Minibinder replacements against a thioredoxin-like fold protein

A methionine at the end of a helix, ringed by binder side chains, marks this site on a thioredoxin-like fold domain-containing protein from Cytophagales. All structures and binding outcomes here are computed predictions, and none comes from an assay.

Target sequence: MFSIFKRKESQVPVKDNVWMRKKSKWDACVKMASAQANAVFIAWFPATQTELATHFSTYGINNSVLLATQLTTARAEELIIFVEHYPLSHTEQALFKKLGFHQVPVLSSLDEPLFSLFGGEKTIQLMRKMGMKEEEIIAHPMINRAIKNAQQKIASKVRAEVKADSAVDWFSKNW

Starting minibinder: MTITINIKNVADYSREEKIKLLAEALSFATEDASAEIKKSDDADEDIVEFVREFVRDIEEEYQ

Modelled complex:
């Protein structure tokens, strides 16, 4: 008797961690890097790479911040951490599968352009009304699903993707 | 479909319950759904009103 559940395309699981603000995410990255000499931080956009690398320099952090396009081989001893989502899920999954990742930590903040599509700023306001602090991490399976749904909506509207050097510019050109 | 969002007094929320509320809000924002807001007797009215406005804004702008 074969399974009645359709198998979805093999997708690499993502572990989403979300902060209220980008600075709180960057401060958390400093803590991660300080605790884990083998942590390597991956940005999709050059602007993000520069921003985090500058933040690391301010705190004397020497961990690498690489572009996703520069990541050609996986290293088993390195802890690979993506510091943003790409707007298109298939772009992410193609890289994750190519490099043989089994689970991928991805860091986000509610003030990023991706979250503007589903009320990121109002969600920040709700966090504050609930008495939550900026350093608190939001992680929940429903958040993983929400991000995937947002990426699917973006994919349904993007016809011929135009590459960009920042998330803000990407949405201005493609949305 | 209808997503139920339950609101109680903020003092009665654990950290995990706060995260679930935020996750429900974000999940709703990405779905083509309506939301039903239920409140306890001692719910903070400003939170209830904010969530109602959140739901209305999402339905108007994104769905």
């Amino acid at each position: 008797m074969f399974s009645i559940f359709k198998r979805k395309e093999s997708q690499v699981p993502v572990k989403d961690n979300v902060w209220m603000r980008k600075k709180s995410k960057w401060d958390a990255c400093v803590k991660m890097a300080s605790a884990q000499a083998n942590a390597v931080f991956i940005a999709w956009f050059p602007a993000t790479q520069t921003e985090l690398a500058t933040h690391f320099s301010t705190y004397g952090i020497n961990n690498s911040v690489l572009l996703a396009t520069q990541l050609t081989t996986a290293r088993a001893e390195e802890l690979i951490i993506f510091v943003e989502h790409y707007p298109l899920s298939h772009t992410e999954q193609a890289l994750f599968k190519k490099l043989g990742f089994h689970q991928v930590p991805v860091l986000s903040s509610l003030d990023e352009p991706l979250f503007s599509l589903f009320g990121g700023e109002k969600t920040i306001q709700l966090m504050r009304k609930m008495g939550m602090k900026e350093e608190e991490i939001i992680a929940h399976p429903m958040i993983n699903r929400a991000i995937k749904n947002a990426q699917q909506k973006i994919a349904s509207k993007v016809r011929a993707e135009v590459k960009a050097d920042s998330a803000v510019d990407w949405f201005s050109k493609n949305w | 479909m209808t997503i139920t969002i339950n609101i109680k007094n903020v003092a009665d929320y654990s950290r995990e319950e706060k995260i679930k509320l935020l996750a429900e809000a974000l999940s709703f924002a990405t779905e083509d759904a309506s939301a039903e807001i239920k409140k306890s007797d001692d719910a903070d009215e400003d939170i209830v009103e904010f969530v109602r406005e959140f739901v209305r804004d999402i339905e108007e702008e994104y769905q």

Residues numbered up to 63 are the binder's, and those above 100 are the target's. The methionine is M130. The binder's first helix runs from there across a largely hydrophobic surface toward F118, R145 and K153, while its second helix lies against K122, L126 and K129.

Mutant 1. The replacements are K8G, L26M, S27V and F54Y. K8 has no steady target contact, L26 rests against L110, F118, T123 and I143, S27 against M142, and F54 against K122. Once these are made, the binder is predicted to grip the target more tightly than the starting design does. M26 trades F118 for F115, V27 adds R145, and Y54 hydrogen-bonds to T123. A flexible methionine, a more hydrophobic valine and a new hydroxyl could each help, but their effects are not separated. This becomes the best design so far.

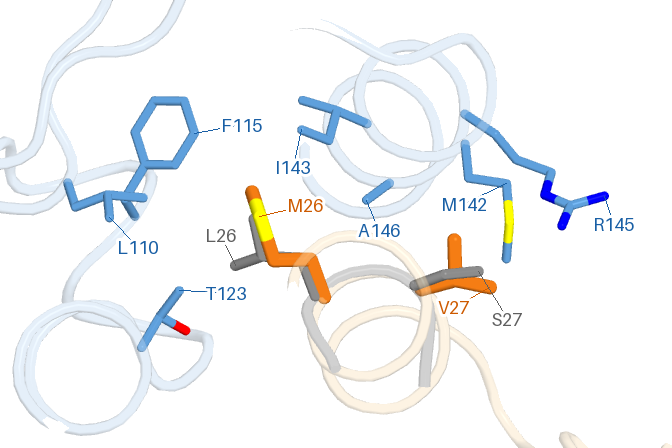
L26M and S27V near target L110, F115, M142 and R145, with old side chains gray, new ones orange and target residues blue. Only one of the repeated predictions is pictured each time, with dashes for its possible hydrogen bonds; the text goes by what most predictions agree on, which may be fewer bonds.

Mutant 2. The replacements are L22I, E24R, Y54F and Y62N. L22 sits among L126, M127, M130, M132 and I138. E24 touches M142, Y54 bonds to T123, and Y62 grazes L117, F118 and K153. The complex is expected to form about as readily as that of the best design so far, which stays. I22 keeps only M127 and M130, R24 still meets M142, F54 loses T123, and N62 has no steady partner. These contacts seem dispensable here, unless opposing effects cancel.

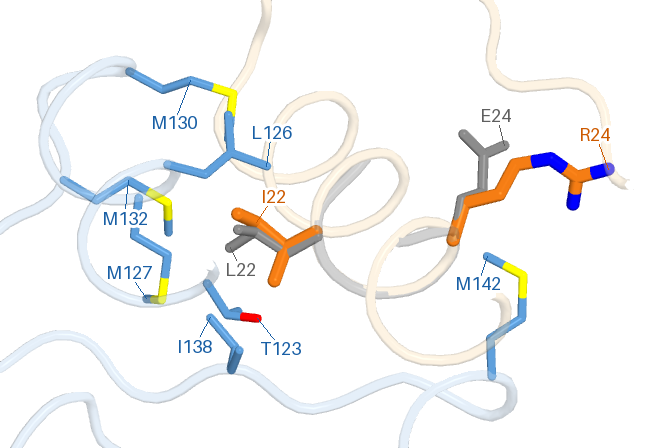
L22I and E24R with target M127, M130 and M142.

Mutant 3. I7V changes a strand residue with no steady target contact, L22V shortens the leucine beside the methionines, and F50A removes a ring lying on K122, Q125, L126 and K129. The prediction is that these make the binder bind better. V22 touches only M127 and A50 barely reaches the target, but I47 gains M130, Y54 gains L126 and Y62 gains G119. Less bulk may let the second helix settle differently. All three are carried forward into the new best design so far.

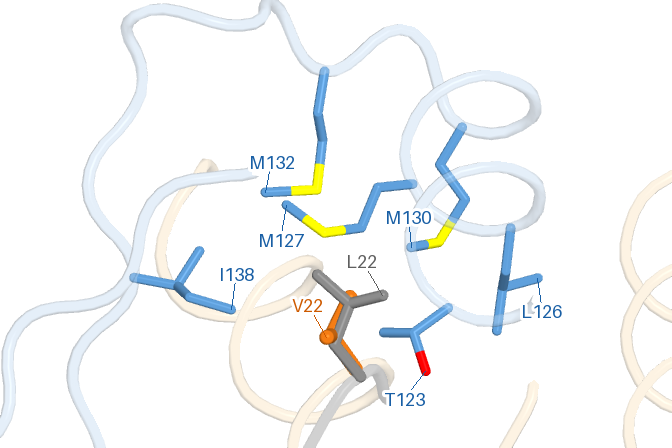
L22V with target L126, M127, M130 and M132.

Mutant 4. The replacements are R15H, E31R and D32E. R15 forms a salt bridge with E136 and bonds to the I137 backbone. In the loop after the first helix, E31 pairs with R145 and bonds to N149, while D32 pairs with K153. The modelled grip is looser than that of the best design so far, so the mutant is dropped. H15 hydrogen-bonds to E136, E32 barely reaches K153, and R31 puts positive charge beside R145. Lost salt bridges and added repulsion are plausible causes.

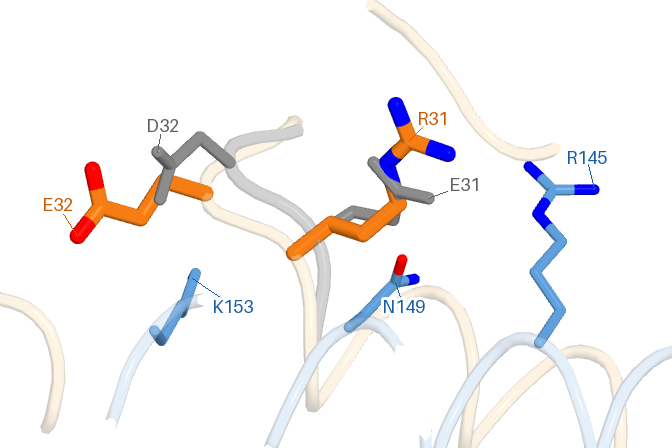
E31R and D32E with target R145, N149 and K153.

Mutant 5. K18E, A25S, E31A and D32L are made together. K18 bonds to the M130 backbone and touches M132, A25 grazes L126, and E31 and D32 pair with R145 and K153. The complex is predicted to form far less readily, and the mutant is discarded. No reliable pose emerges, so new contacts cannot be read. Removing both loop acids while reversing the charge at 18 may disturb both ends of the interface.

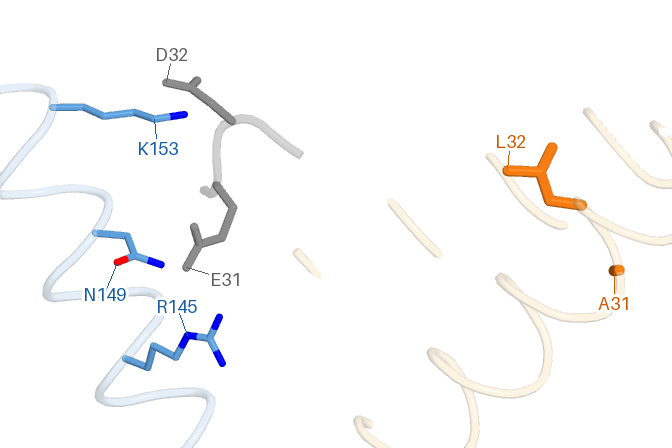
E31A and D32L, laid onto the earlier design's pose, with target R145, N149 and K153.

Mutant 6. R15W and E31D alter the partners of E136 and R145, and D46H alters a residue that skims K129. These are computed to make the binder bind about the same, and the best design so far stays. W15 lies against M132, E136 and I138, D31 only brushes its neighbours, and H46 still skims K129. Binder E53 gains a salt bridge to K129. New contacts may offset the lost ones, so neither original salt bridge looks indispensable.

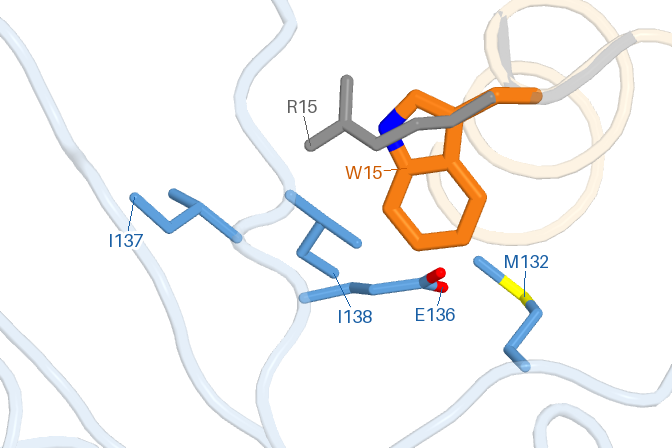
R15W with target M132, E136, I137 and I138.

Mutant 7. The replacements are V10Y, T30Y and Y54L. V10 touches M130. T30 rests on F118 and A146 and hydrogen-bonds to the A146 backbone, N149 and, through its own backbone, K153. Y54 contacts K122, T123 and L126. The binder is expected to grip far more loosely, and none is kept. Y10 still meets M130, Y30 lies on F118, A146 and A150 without the hydrogen bonds, and L54 touches only G119 and K122. A large ring probably suits the polar network at 30 poorly, though the other replacements may contribute.

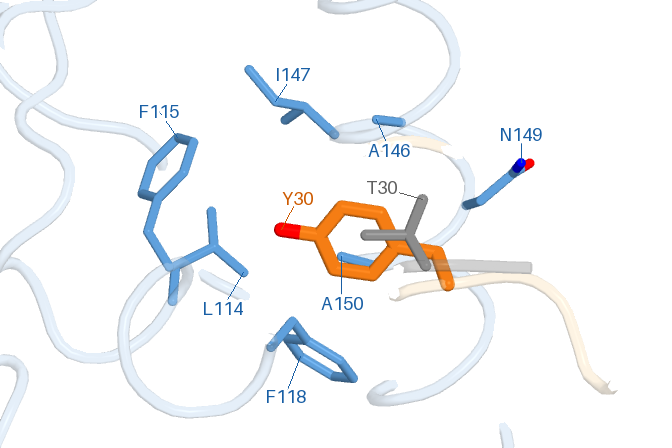
T30Y with target F118, A146, N149 and A150.

Mutant 8. The replacements are K18I, V27L, A29L and T30D. K18 bonds to the M130 backbone, V27 lies on M142 and R145, A29 grazes F118, and T30 sits between F118 and N149. The modelled complex forms far less readily, so the best design so far stands. I18 loses the backbone bond, L27 adds A146, and L29 presses on F118. D30 barely reaches N149, and E31 loses its bonds to R145 and N149. The extra hydrophobic contact apparently cannot repay the disrupted polar network.

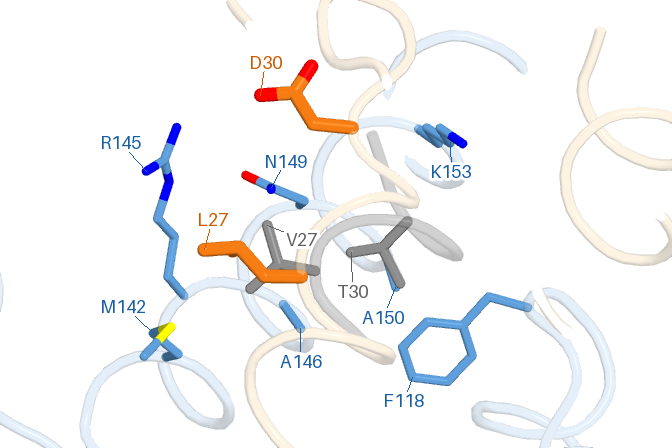
V27L and T30D with target F118, R145, A146 and N149.

Mutant 9. The replacements are V22D, Y54P and Y62T. V22 touches M127, Y54 bonds to T123, and Y62 covers L117, F118 and G119. Predicted binding is far worse, and the mutant is set aside. It has no dependable pose. Aspartate would put charge into a hydrophobic patch and proline could break the second helix, so either might be responsible.

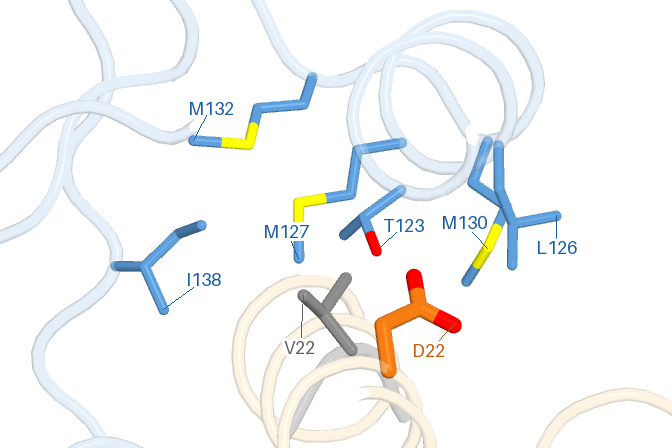
V22D with target L126, M127, M130 and I138.

Mutant 10. The replacements are A29L, Y54M, E61D and Y62F. A29 and E61 lightly touch F118 and K122 respectively, while the tyrosines span L117 to L126. The binder is predicted to hold the target far more loosely, and nothing is carried forward. L29 meets F118 and G119, M54 loses T123, and neither D61 nor F62 keeps a steady contact. Mutant 2 tolerates losing both tyrosines in an earlier background, which casts some suspicion on crowding by L29.

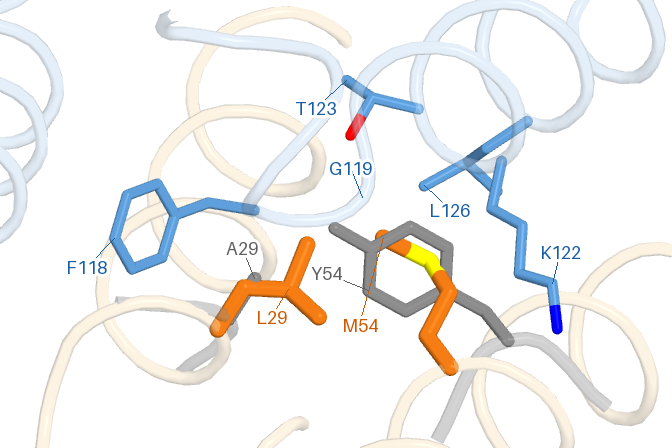
Y54M and A29L with target F118, G119, K122 and T123.

Mutant 11. The replacements are K20A, L21E, A29D and D32E. K20 skims H140, L21 rests on M130, A29 grazes F118, and D32 pairs with K153. The complex is expected to form far less readily, and the mutant is dropped. A20 still skims H140, E21 lies on M130, D29 meets F118 and bonds to T123, and E32 loses the salt bridge. Placing acids against hydrophobic side chains probably costs more than the new hydrogen bond returns.

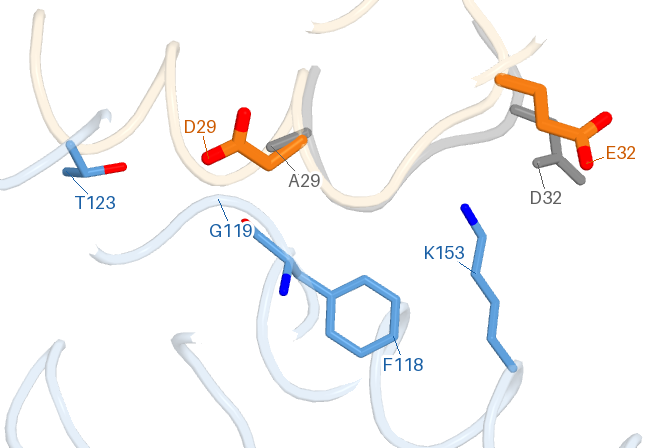
A29D and D32E with target F118, T123 and K153.

Mutant 12. L21Q, V27K and Y62N replace residues lying on M130, on M142 and R145, and on L117 to G119, respectively. The computed verdict is worse binding, so the best design so far stays. Q21 and K27 keep their neighbours, N62 has none, and E31 loses its bonds to R145 and N149. Lysine beside R145 may disturb that pairing, and glutamine offers M130 a less hydrophobic surface.

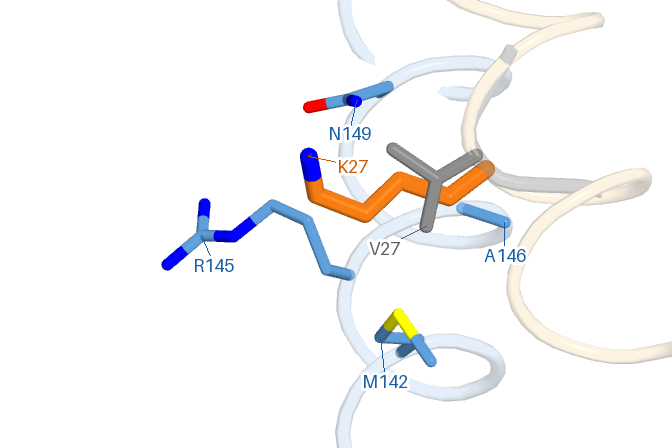
V27K with target M142, R145, A146 and N149.

Mutant 13. The replacements are A23P, A29P, A50S and E61N. A23 sits against H140 and I143, while the others lightly touch F118, L126 and K129, and K122, respectively. The predicted grip is far looser, and the mutant is discarded. Contacts at these positions change little, although T30 loses its bond to the A146 backbone. Proline lacks the amide hydrogen a helix needs, so strain in the first helix is a likely cause.

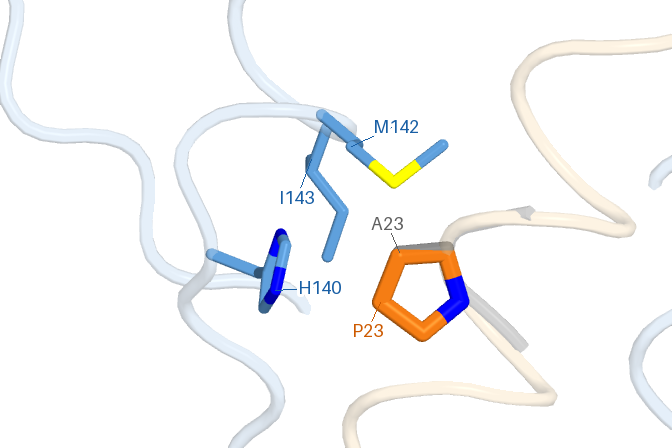
A23P with target H140, M142 and I143.

Mutant 14. The replacements are L21Y, M26Q, A29P and Y62A. L21 touches M130, M26 reaches L110, F115, T123 and I143, A29 grazes F118, and Y62 covers L117 to G119. The complex is computed to form far less readily, and none is kept. No trustworthy pose is found. A polar amide in the hydrophobic pocket at 26 and a helical proline are both plausible liabilities.

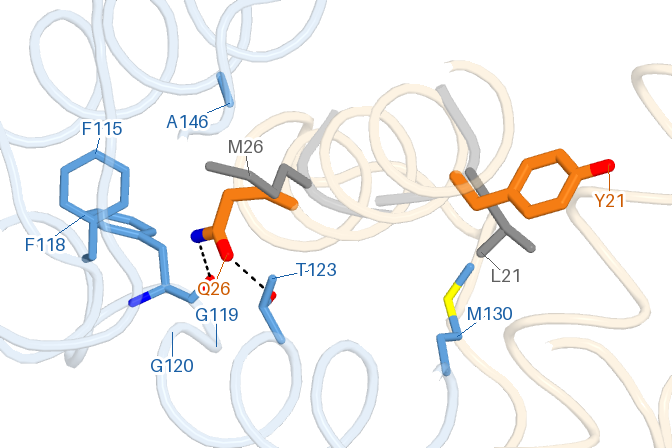
M26Q and L21Y with target F115, F118, T123 and M130.

Mutant 15. The replacements are G8R, K20A and E24Q. G8 lies in a loop without steady target contact, K20 skims H140, and E24 touches M142. These are predicted to make the binder bind far worse, and they are dropped. The new residues have the same partners as the old, so the contacts do not explain the result.

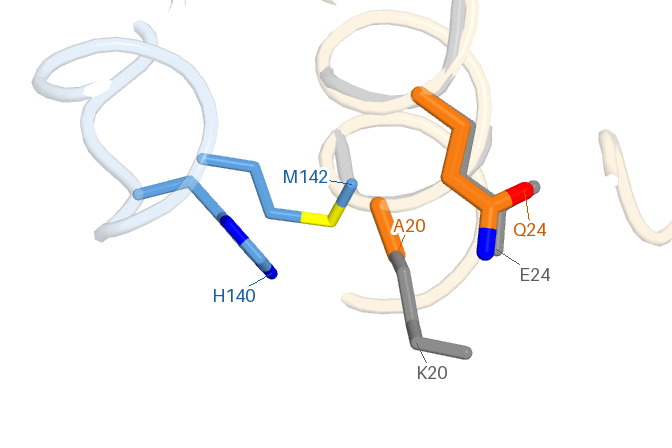
E24Q and K20A with target H140 and M142.

Mutant 16. The replacements are V27H, A29L and D57K. V27 lies on M142 and R145, A29 grazes F118, and D57 forms a salt bridge with K122. The binder is expected to grip far more loosely, so the best design so far stands. H27 keeps the same neighbours, L29 meets F118 and G119, and K57 faces K122 with like charge. E31 also loses its bridge to R145. Crowding and repulsion may both contribute.

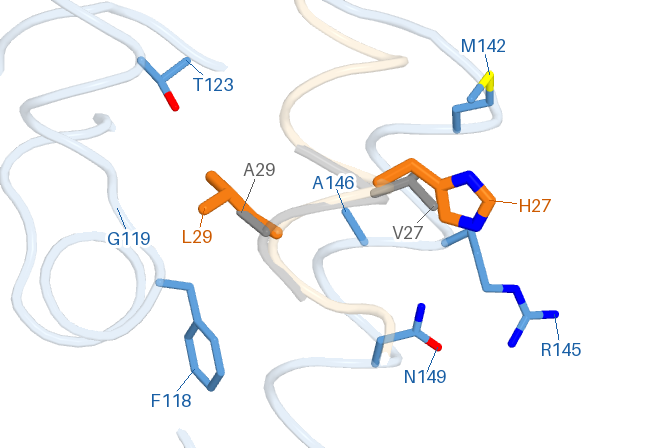
V27H and A29L with target F118, G119, M142 and R145.

Mutant 17. Y13M and D42N change loop residues with no steady target contact, and I47L changes one lying on K129 and M130. The modelled complex forms about as readily, and the best design so far stays. M13 brushes M130, N42 stays clear, and L47 keeps both partners, suggesting that either aliphatic side chain serves at 47.

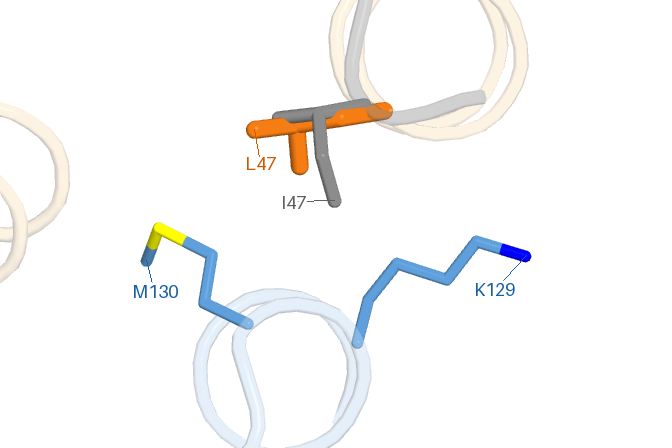
I47L with target K129 and M130.

The best design overall is mutant 3, which carries I7V, K8G, L22V, L26M, S27V, F50A and F54Y. It has a confidently modelled interface and is predicted to bind far better than the starting design.

Final sequence: MTITINVGNVADYSREEKIKLVAEAMVFATEDASAEIKKSDDADEDIVEAVREYVRDIEEEYQ

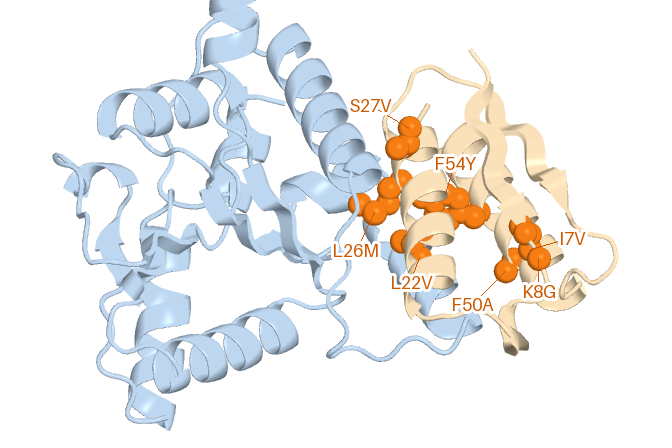
The final complex, with the target pale blue, the binder pale orange and side chains that differ from the start as orange spheres.

The predictions favor a hydrophobic face on an unbroken first helix: L21 on M130, a compact V22 on M127, M26 reaching toward F115 and I143, V27 on M142, and alanines at 23 and 29. On the second helix they favor a small residue at 50, isoleucine or leucine at 47, and Y54 near T123, although phenylalanine at 54 is tolerated in one mutant.

Around this face they favor K18 at the M130 backbone, T30 bonding to A146 and N149, and acids at 31, 32 and 57 facing R145, K153 and K122. Position 15 accepts arginine or tryptophan.

They disfavor helical prolines, acids on the hydrophobic face, positive charge beside R145 or K122, and added bulk at 29 or 30. Every mutant combines several replacements, so these preferences for single positions remain inferences.